# Mutations of a minibinder against the response regulatory domain of ArcB

The binder covers a mixed surface on the response regulatory domain of ArcB, the aerobic respiration control sensor protein of Escherichia coli. A helix with exposed aliphatic side chains lies beside a cluster of acidic residues and a proline-containing loop.

Target sequence: NVLLVEDIELNVIVARSVLEKLGNSVDVAMTGKAALEMFKPGEYDLVLLDIQLPDMTGLDISRELTKRYPREDLPPLVALTANVLKDKQEYLNAGMDDVLSKPLSVPALTAMIKKFW

Starting binder, 94 residues: SLSPLETAIKLLRVLIRDMKKILKKGADPEDKFATSAMTALNFIPDEKIIEGDDVEDYINALRKRFKKDLRIPIERDVEIAEKVLKALEKEAAQ

In silico complex, binder last:
């Protein structure tokens, strides 16, 4: 099970298609608030977090989840970013486990999923 | 669950919708359209969804359009995307 936090439908369609083809079920949250409401410990094996959301950043979500739950209760948190705007260390300091650049590519997404298995 | 053709049709419908919204507003202030358009256009397979050169050429024209810099869509981009969509929908109806 994957929680995909992404507000752009084009990105959702592509990411969901790739994830489902690899055998994952996908829940989608289009806002940070929805993501925080939908997340429950033990229900997700991976969280993909777009950094730019309409109501908050993916960094805010990561900080909130790591505040709410012990680390052993959290799945991997992976940022989706246009990469030129942020230091990778900032994502790691916010509790992210990895970062993927946009535009999303099938090979990069596939490799990232296999990395956590 | 969706076939590659069905996925391509869905992506093009959403792409056209988003381009039309940006044309109406005149701006993409967070620069998110170009990267999402490229994500979608790169996911549509080049090969043999449709026989004929014109569709592949049109898809490549859109890819070149949004590959560099932060481009706002223009009316021609919508026209090209609509031609691709029409061709894909005709293929799906066979």
């Amino acid at each position: 099970n994957v929680l995909l936090v992404e507000d752009i439908e084009l990105n959702v369609i592509v990411a969901r298609s790739v994830l489902e083809k690899l055998g994952n079920s996908v829940d989608v949250a289009m806002t940070g608030k929805a993501a925080l409401e939908m997340f429950k410990p033990g229900e997700y094996d991976l969280v993909l977090l777009d950094i730019q959301l309409p109501d908050m950043t993916g960094l805010d979500i990561s900080r909130e989840l790591t505040k709410r739950y012990p680390r052993e209760d959290l799945p991997p948190l992976v940022a989706l970013t246009a990469n030129v705007l942020k230091d990778k260390q900032e994502y790691l300091n916010a509790g992210m486990d990895d970062v993927l650049s946009k535009p999303l590519s099938v090979p990069a997404l596939t490799a990232m999923i296999k990395k956590f298995w | 669950s969706l076939s590659p053709l069905e996925t391509a049709i869905k992506l093009l419908r959403v792409l056209i919708r988003d381009m039309k919204k940006i044309l109406k507003k005149g701006a993409d202030p967070e620069d998110k359209f170009a990267t999402s358009a490229m994500t979608a256009l790169n996911f549509i397979p080049d090969e043999k969804i449709i026989e004929g050169d014109d569709v592949e050429d049109y898809i490549n024209a859109l890819r070149k359009r949004f590959k560099k810099d932060l481009r706002i869509p223009i009316e021609r981009d919508v026209e090209i995307a609509e031609k691709v969509l029409k061709a894909l929908e005709k293929e799906a109806a066979q």

The binder meets this surface mainly through its first two helices. All structures and effects on binding described here are computed rather than measured. Each mutant derives from the best design so far, called the parent sequence, and target residues are marked as ArcB's.

## Thr35Glu

Thr35, in the binder's second helix, only grazes ArcB Pro103. Compared with the parent sequence, the mutant is predicted to bind about equally well, and it is set aside. Glu35 forms a salt bridge with ArcB Lys102, but binder Thr39 loses its packing against ArcB Leu104, which may offset the gain.

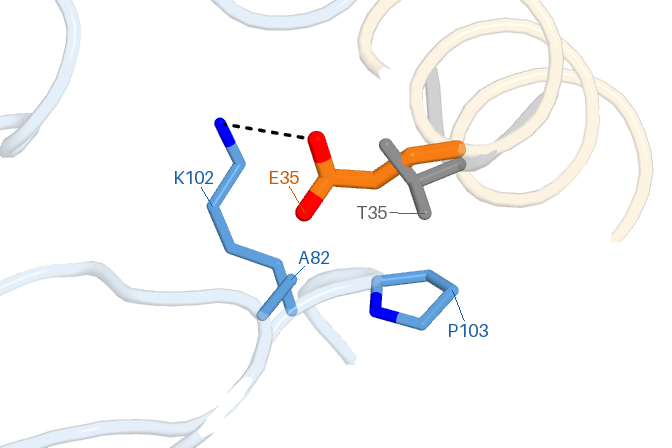
Thr35Glu, with the old side chain in gray, the new one in orange, and ArcB Ala82, Lys102 and Pro103 in blue. These views use one predicted model apiece and draw its polar contacts as dashes; the text follows the consensus of the predictions, so the two can differ.

## Met38Leu

Met38, also in the second helix, rests against ArcB Pro103. Leucine makes the modelled interaction slightly stronger and enters the parent sequence. It touches the proline only lightly, so the contacts do not explain the small gain.

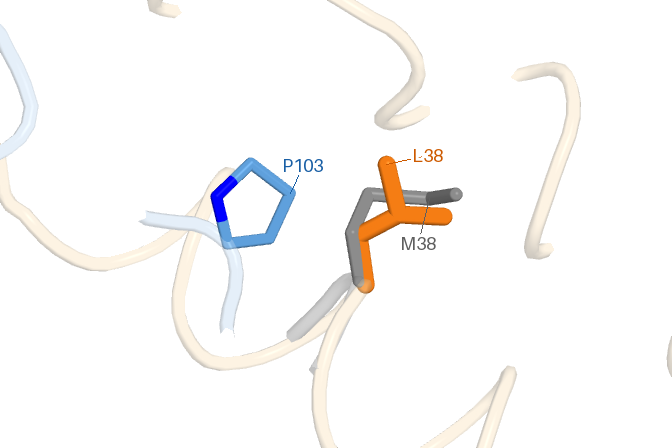
Met38Leu beside ArcB Pro103.

## Glu30Lys, Leu38Met, Ile59Val and Ile72Val

Loop residue Glu30 and Leu38 brush ArcB Gln52 and Pro103, respectively, while Ile59 (third helix) and Ile72 (a loop) have no lasting target contact. This mutant shows a loss in predicted affinity and is discarded. Met38 regains its packing on the proline, Lys30 and both valines make no steady contact, and binder Thr39 stops packing against ArcB Leu104. No single mutation can be blamed.

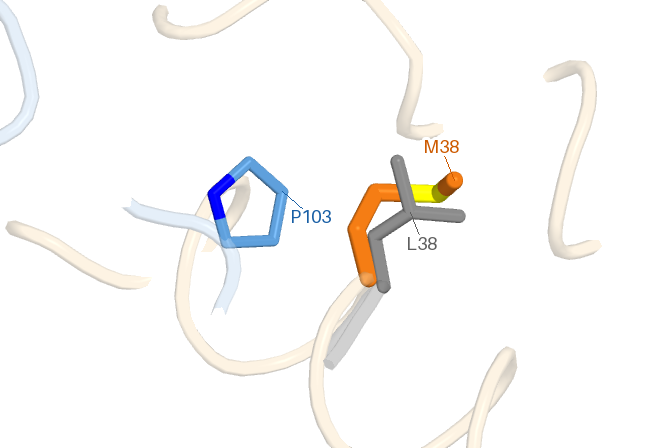
Leu38Met beside ArcB Pro103.

## Arg17Asn

Arg17, in the first helix, forms a salt bridge with ArcB Glu9. With asparagine, the binder is expected to hold on about as tightly as the parent sequence, which stays unchanged. Asn17 makes no stable contact, suggesting that the bridge contributes little or that a new one, from binder Lys32 to ArcB Glu6, compensates.

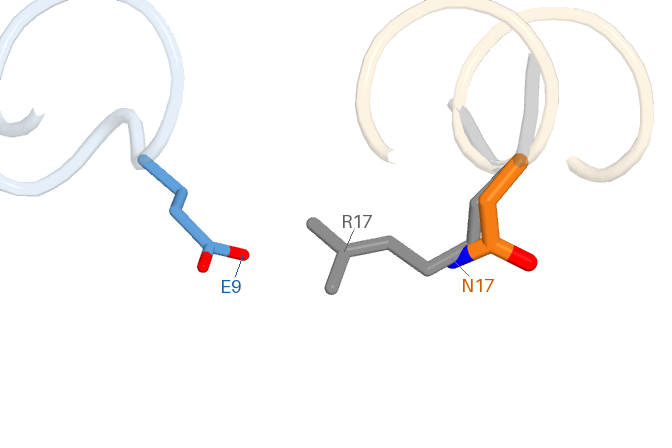
Arg17Asn near ArcB Glu9.

## Val14Phe, Glu30Asn, Ser36Gln and Thr39Tyr

Val14, in the first helix, lies against ArcB Glu9 and Leu10, and Glu30 grazes ArcB Gln52. In the second helix, Ser36 touches ArcB Leu10 and hydrogen-bonds to ArcB Asn11, while Thr39 contacts ArcB Val14 and Leu104, bonding to the latter's backbone.

It would seem that these mutations leave predicted affinity far lower, and they are dropped. The mutant cannot be placed reliably on the target. Three small interface residues grow at once, so crowding is a plausible cause.

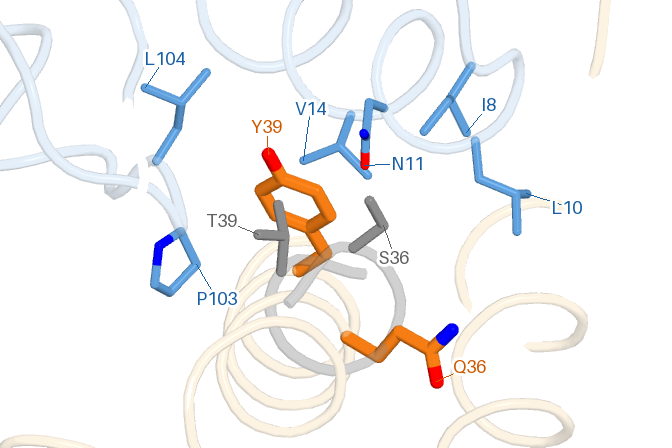
Thr39Tyr and Ser36Gln among ArcB Leu10, Asn11, Val14 and Leu104.

## Ile50Val

Ile50 occupies a binder loop without steady target contact. The mutant is a stronger predicted binder and becomes the parent sequence. Val50 does not engage the target either, but binder Glu30 gains a backbone hydrogen bond to ArcB Gln52 while nearing the like-charged ArcB Asp7. The benefit may therefore come indirectly, through a small structural adjustment.

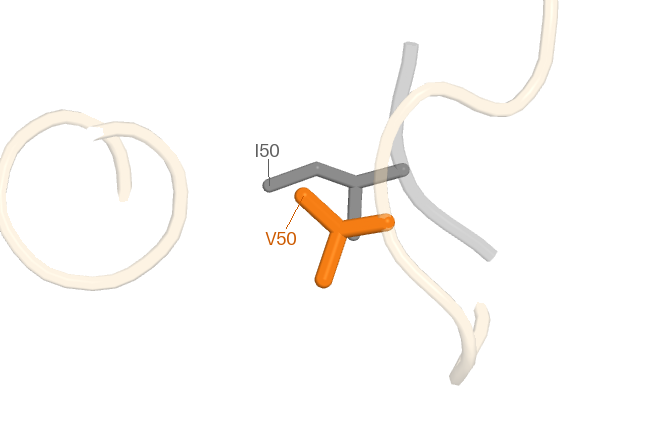
Ile50Val, with no ArcB residue close enough to be drawn.

## Ser36Val

Ser36 sits against ArcB Leu10 and hydrogen-bonds to ArcB Asn11. Against the parent sequence, computed binding is far worse, so serine stays. Val36 contacts ArcB Ile8 and Leu10 but lacks the hydroxyl for that bond. Binder Glu30 also loses its bond to ArcB Gln52, and binder Lys32 its bridge to ArcB Asp7. The branched side chain probably disturbs the neighbouring polar contacts.

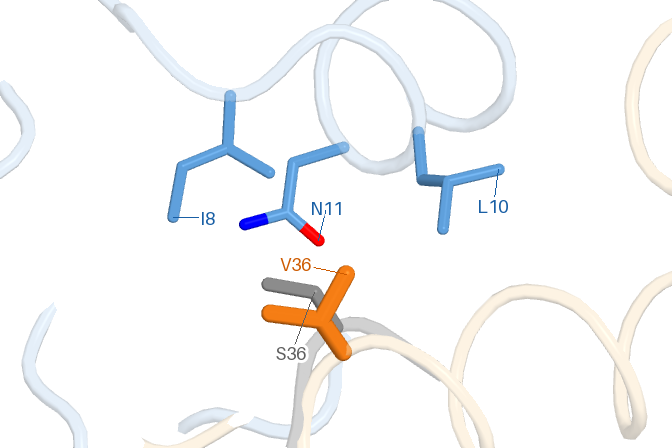
Ser36Val beside ArcB Ile8, Leu10 and Asn11.

## Thr35Ser, Tyr58Arg, Asp69Glu and Glu82Lys

Thr35 now packs against ArcB Pro103, whereas Tyr58 (third helix), Asp69 (a loop) and Glu82 (fourth helix) lie outside the interface. Together the mutations make the modelled interaction stronger, and all four are carried forward. Ser35 only skims ArcB Lys102 and Pro103, and the other three still make no steady contact, leaving the gain unexplained. Binder Ser36 loses its bond to ArcB Asn11, which thus appears dispensable.

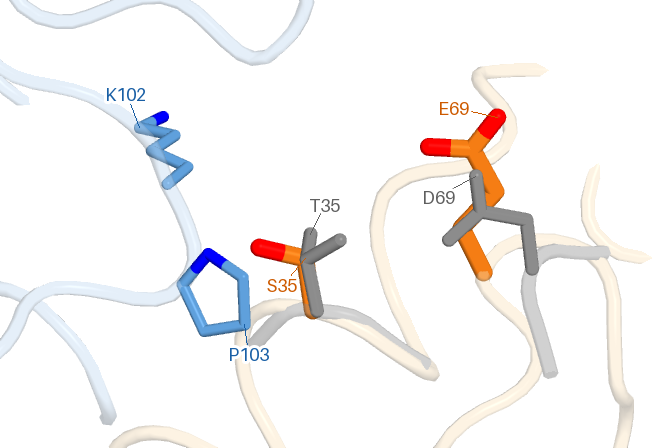
Thr35Ser and Asp69Glu, shown with ArcB Lys102 and Pro103.

## Asn60Lys

Asn60, in the third helix, has no persistent target contact. The mutant loses predicted affinity relative to the parent sequence and is not kept. Lys60 also stays clear of the target, yet binder Lys32 and Leu38 lose their packing against ArcB Gln52 and Pro103, respectively. Other contacts form, so the cause is uncertain and presumably indirect.

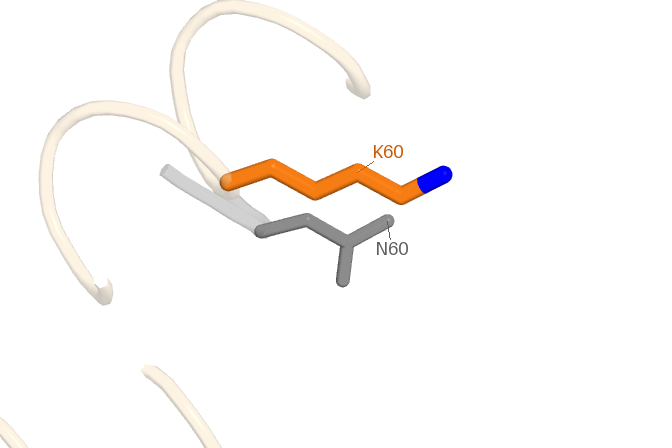
Asn60Lys, with no ArcB residue near enough to appear.

## Lys10Arg, Val14Asn, Ser36Leu and Thr39Trp

In the first helix, Lys10 leans on ArcB Ile13, and Val14 on ArcB Glu9, Leu10 and Ile13. Ser36 meets ArcB Leu10, and Thr39 meets ArcB Val14 and Leu104. The mutant is expected to hold on far more loosely than the parent sequence and is rejected. No dependable binding geometry emerges. Added bulk at positions 36 and 39 and a polar amide at 14 could each spoil the packing.

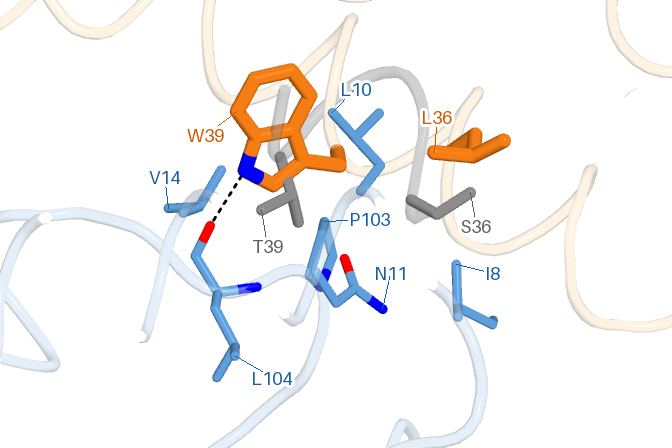
Thr39Trp and Ser36Leu among ArcB Leu10, Asn11, Val14 and Leu104.

## Lys10Trp

Lys10, which contacts ArcB Ile13, now changes alone. Tryptophan appears to leave computed affinity far lower, and lysine is retained. The complex is too uncertain for contacts to be assigned, but a rigid indole may not fit where a flexible chain does.

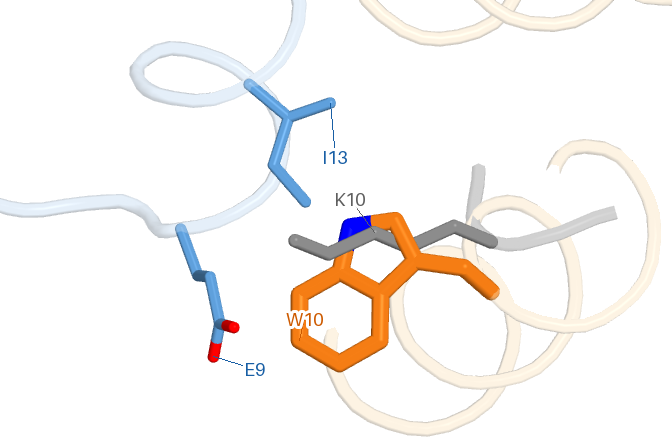
Lys10Trp near ArcB Glu9 and Ile13.

## Lys32His, Ser35Ile, Ser36Tyr and Leu38Ile

Lys32, in the second helix, forms salt bridges with ArcB Asp7 and Asp50, packs against ArcB Ile8 and Gln52, and bonds to that glutamine's backbone. Ser35 skims ArcB Lys102 and Pro103, Ser36 touches ArcB Leu10, and Leu38 now rests on ArcB Pro103.

The mutant is a far weaker predicted binder and is discarded. It has no reliable placement, so lost charge at position 32 and crowding at 36 remain only possible causes.

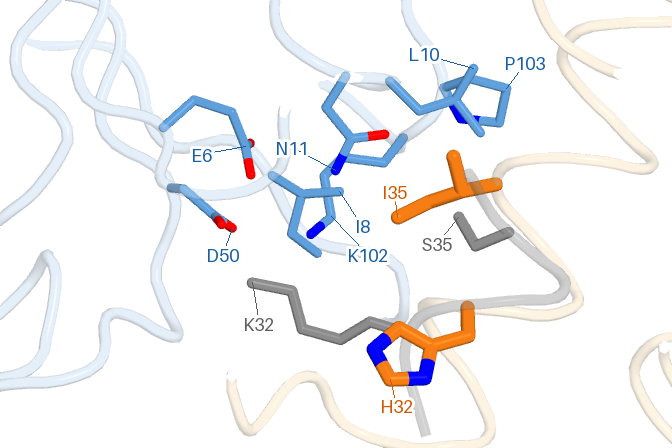
Lys32His and Ser35Ile among ArcB Glu6, Asp50, Lys102 and Pro103.

## Lys32Glu

Lys32 pairs with ArcB Asp7 and Asp50 but also lies near the positive ArcB Lys102. With the charge reversed, modelled binding is worse, and the parent sequence stands. Glu32 keeps the packing and bridges to ArcB Lys102, but loses the backbone bond and faces ArcB Glu6, Asp7 and Asp50. Repulsion from this cluster likely outweighs the new attraction.

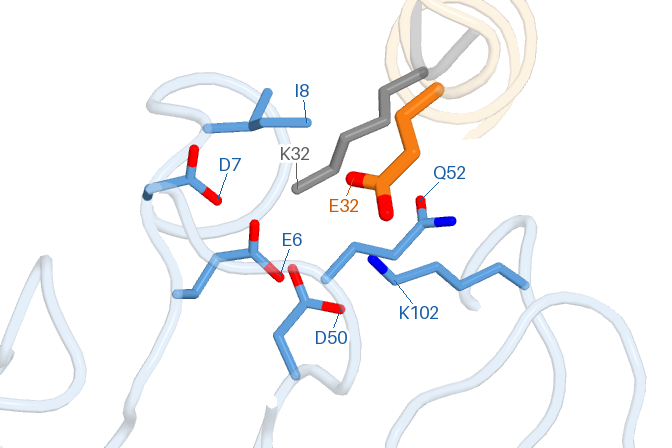
Lys32Glu among ArcB Glu6, Asp7, Asp50 and Lys102.

## Ser35Ala

Ser35 lightly touches ArcB Lys102 and Pro103. The mutant shows approximate parity in predicted affinity with the parent sequence and is not adopted. Ala35 makes the same marginal contacts, suggesting that the hydroxyl adds little.

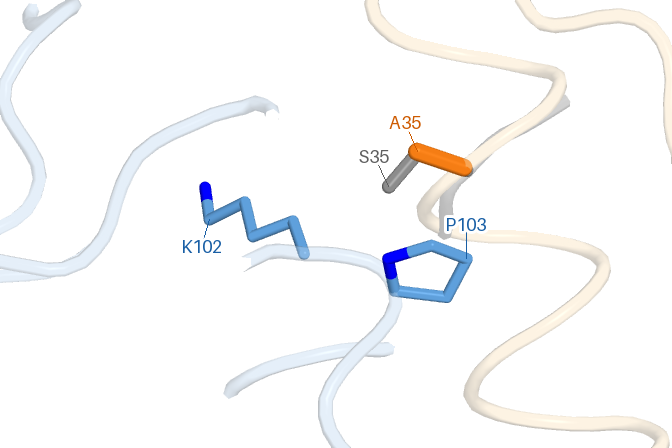
Ser35Ala beside ArcB Lys102 and Pro103.

## The resulting design and the preferences of ArcB

The best design combines Thr35Ser, Met38Leu, Ile50Val, Tyr58Arg, Asp69Glu and Glu82Lys, and is predicted to bind far better than the starting binder.

Final sequence: SLSPLETAIKLLRVLIRDMKKILKKGADPEDKFASSALTALNFIPDEKIVEGDDVEDRINALRKRFKKELRIPIERDVEIAKKVLKALEKEAAQ

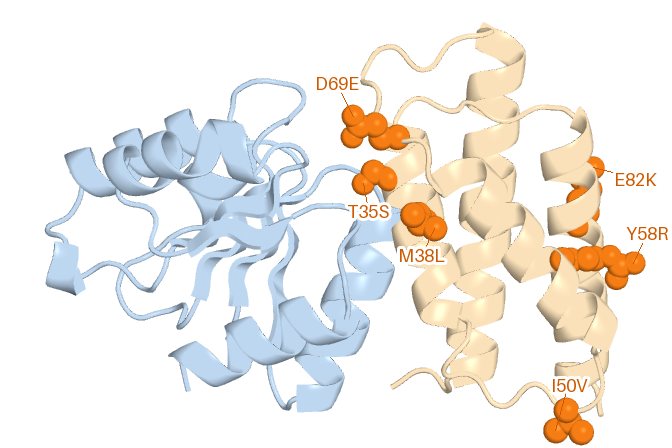
The final complex, with ArcB in pale blue, the binder in pale orange and the mutated side chains as orange spheres.

The predictions favor a closely fitted nonpolar face beside a positive charge. Binder Leu11, Val14, Leu15, Ala40 and Phe43 cover ArcB Leu10, Ile13, Val14 and Val106, although none is varied alone. Binder Thr39 adds a hydrogen bond to the backbone of ArcB Leu104, and Lys32 complements the target's acidic cluster.

The models also prefer a flexible lysine at binder position 10, a small serine at 36 and, slightly, leucine over methionine at 38. Positions 17 and 35 tolerate the substitutions tried, while Val50 and Asn60 are favored without touching the target. The predictions argue against tryptophan at 10, a negative charge at 32, valine at 36, and combinations that enlarge both 36 and 39.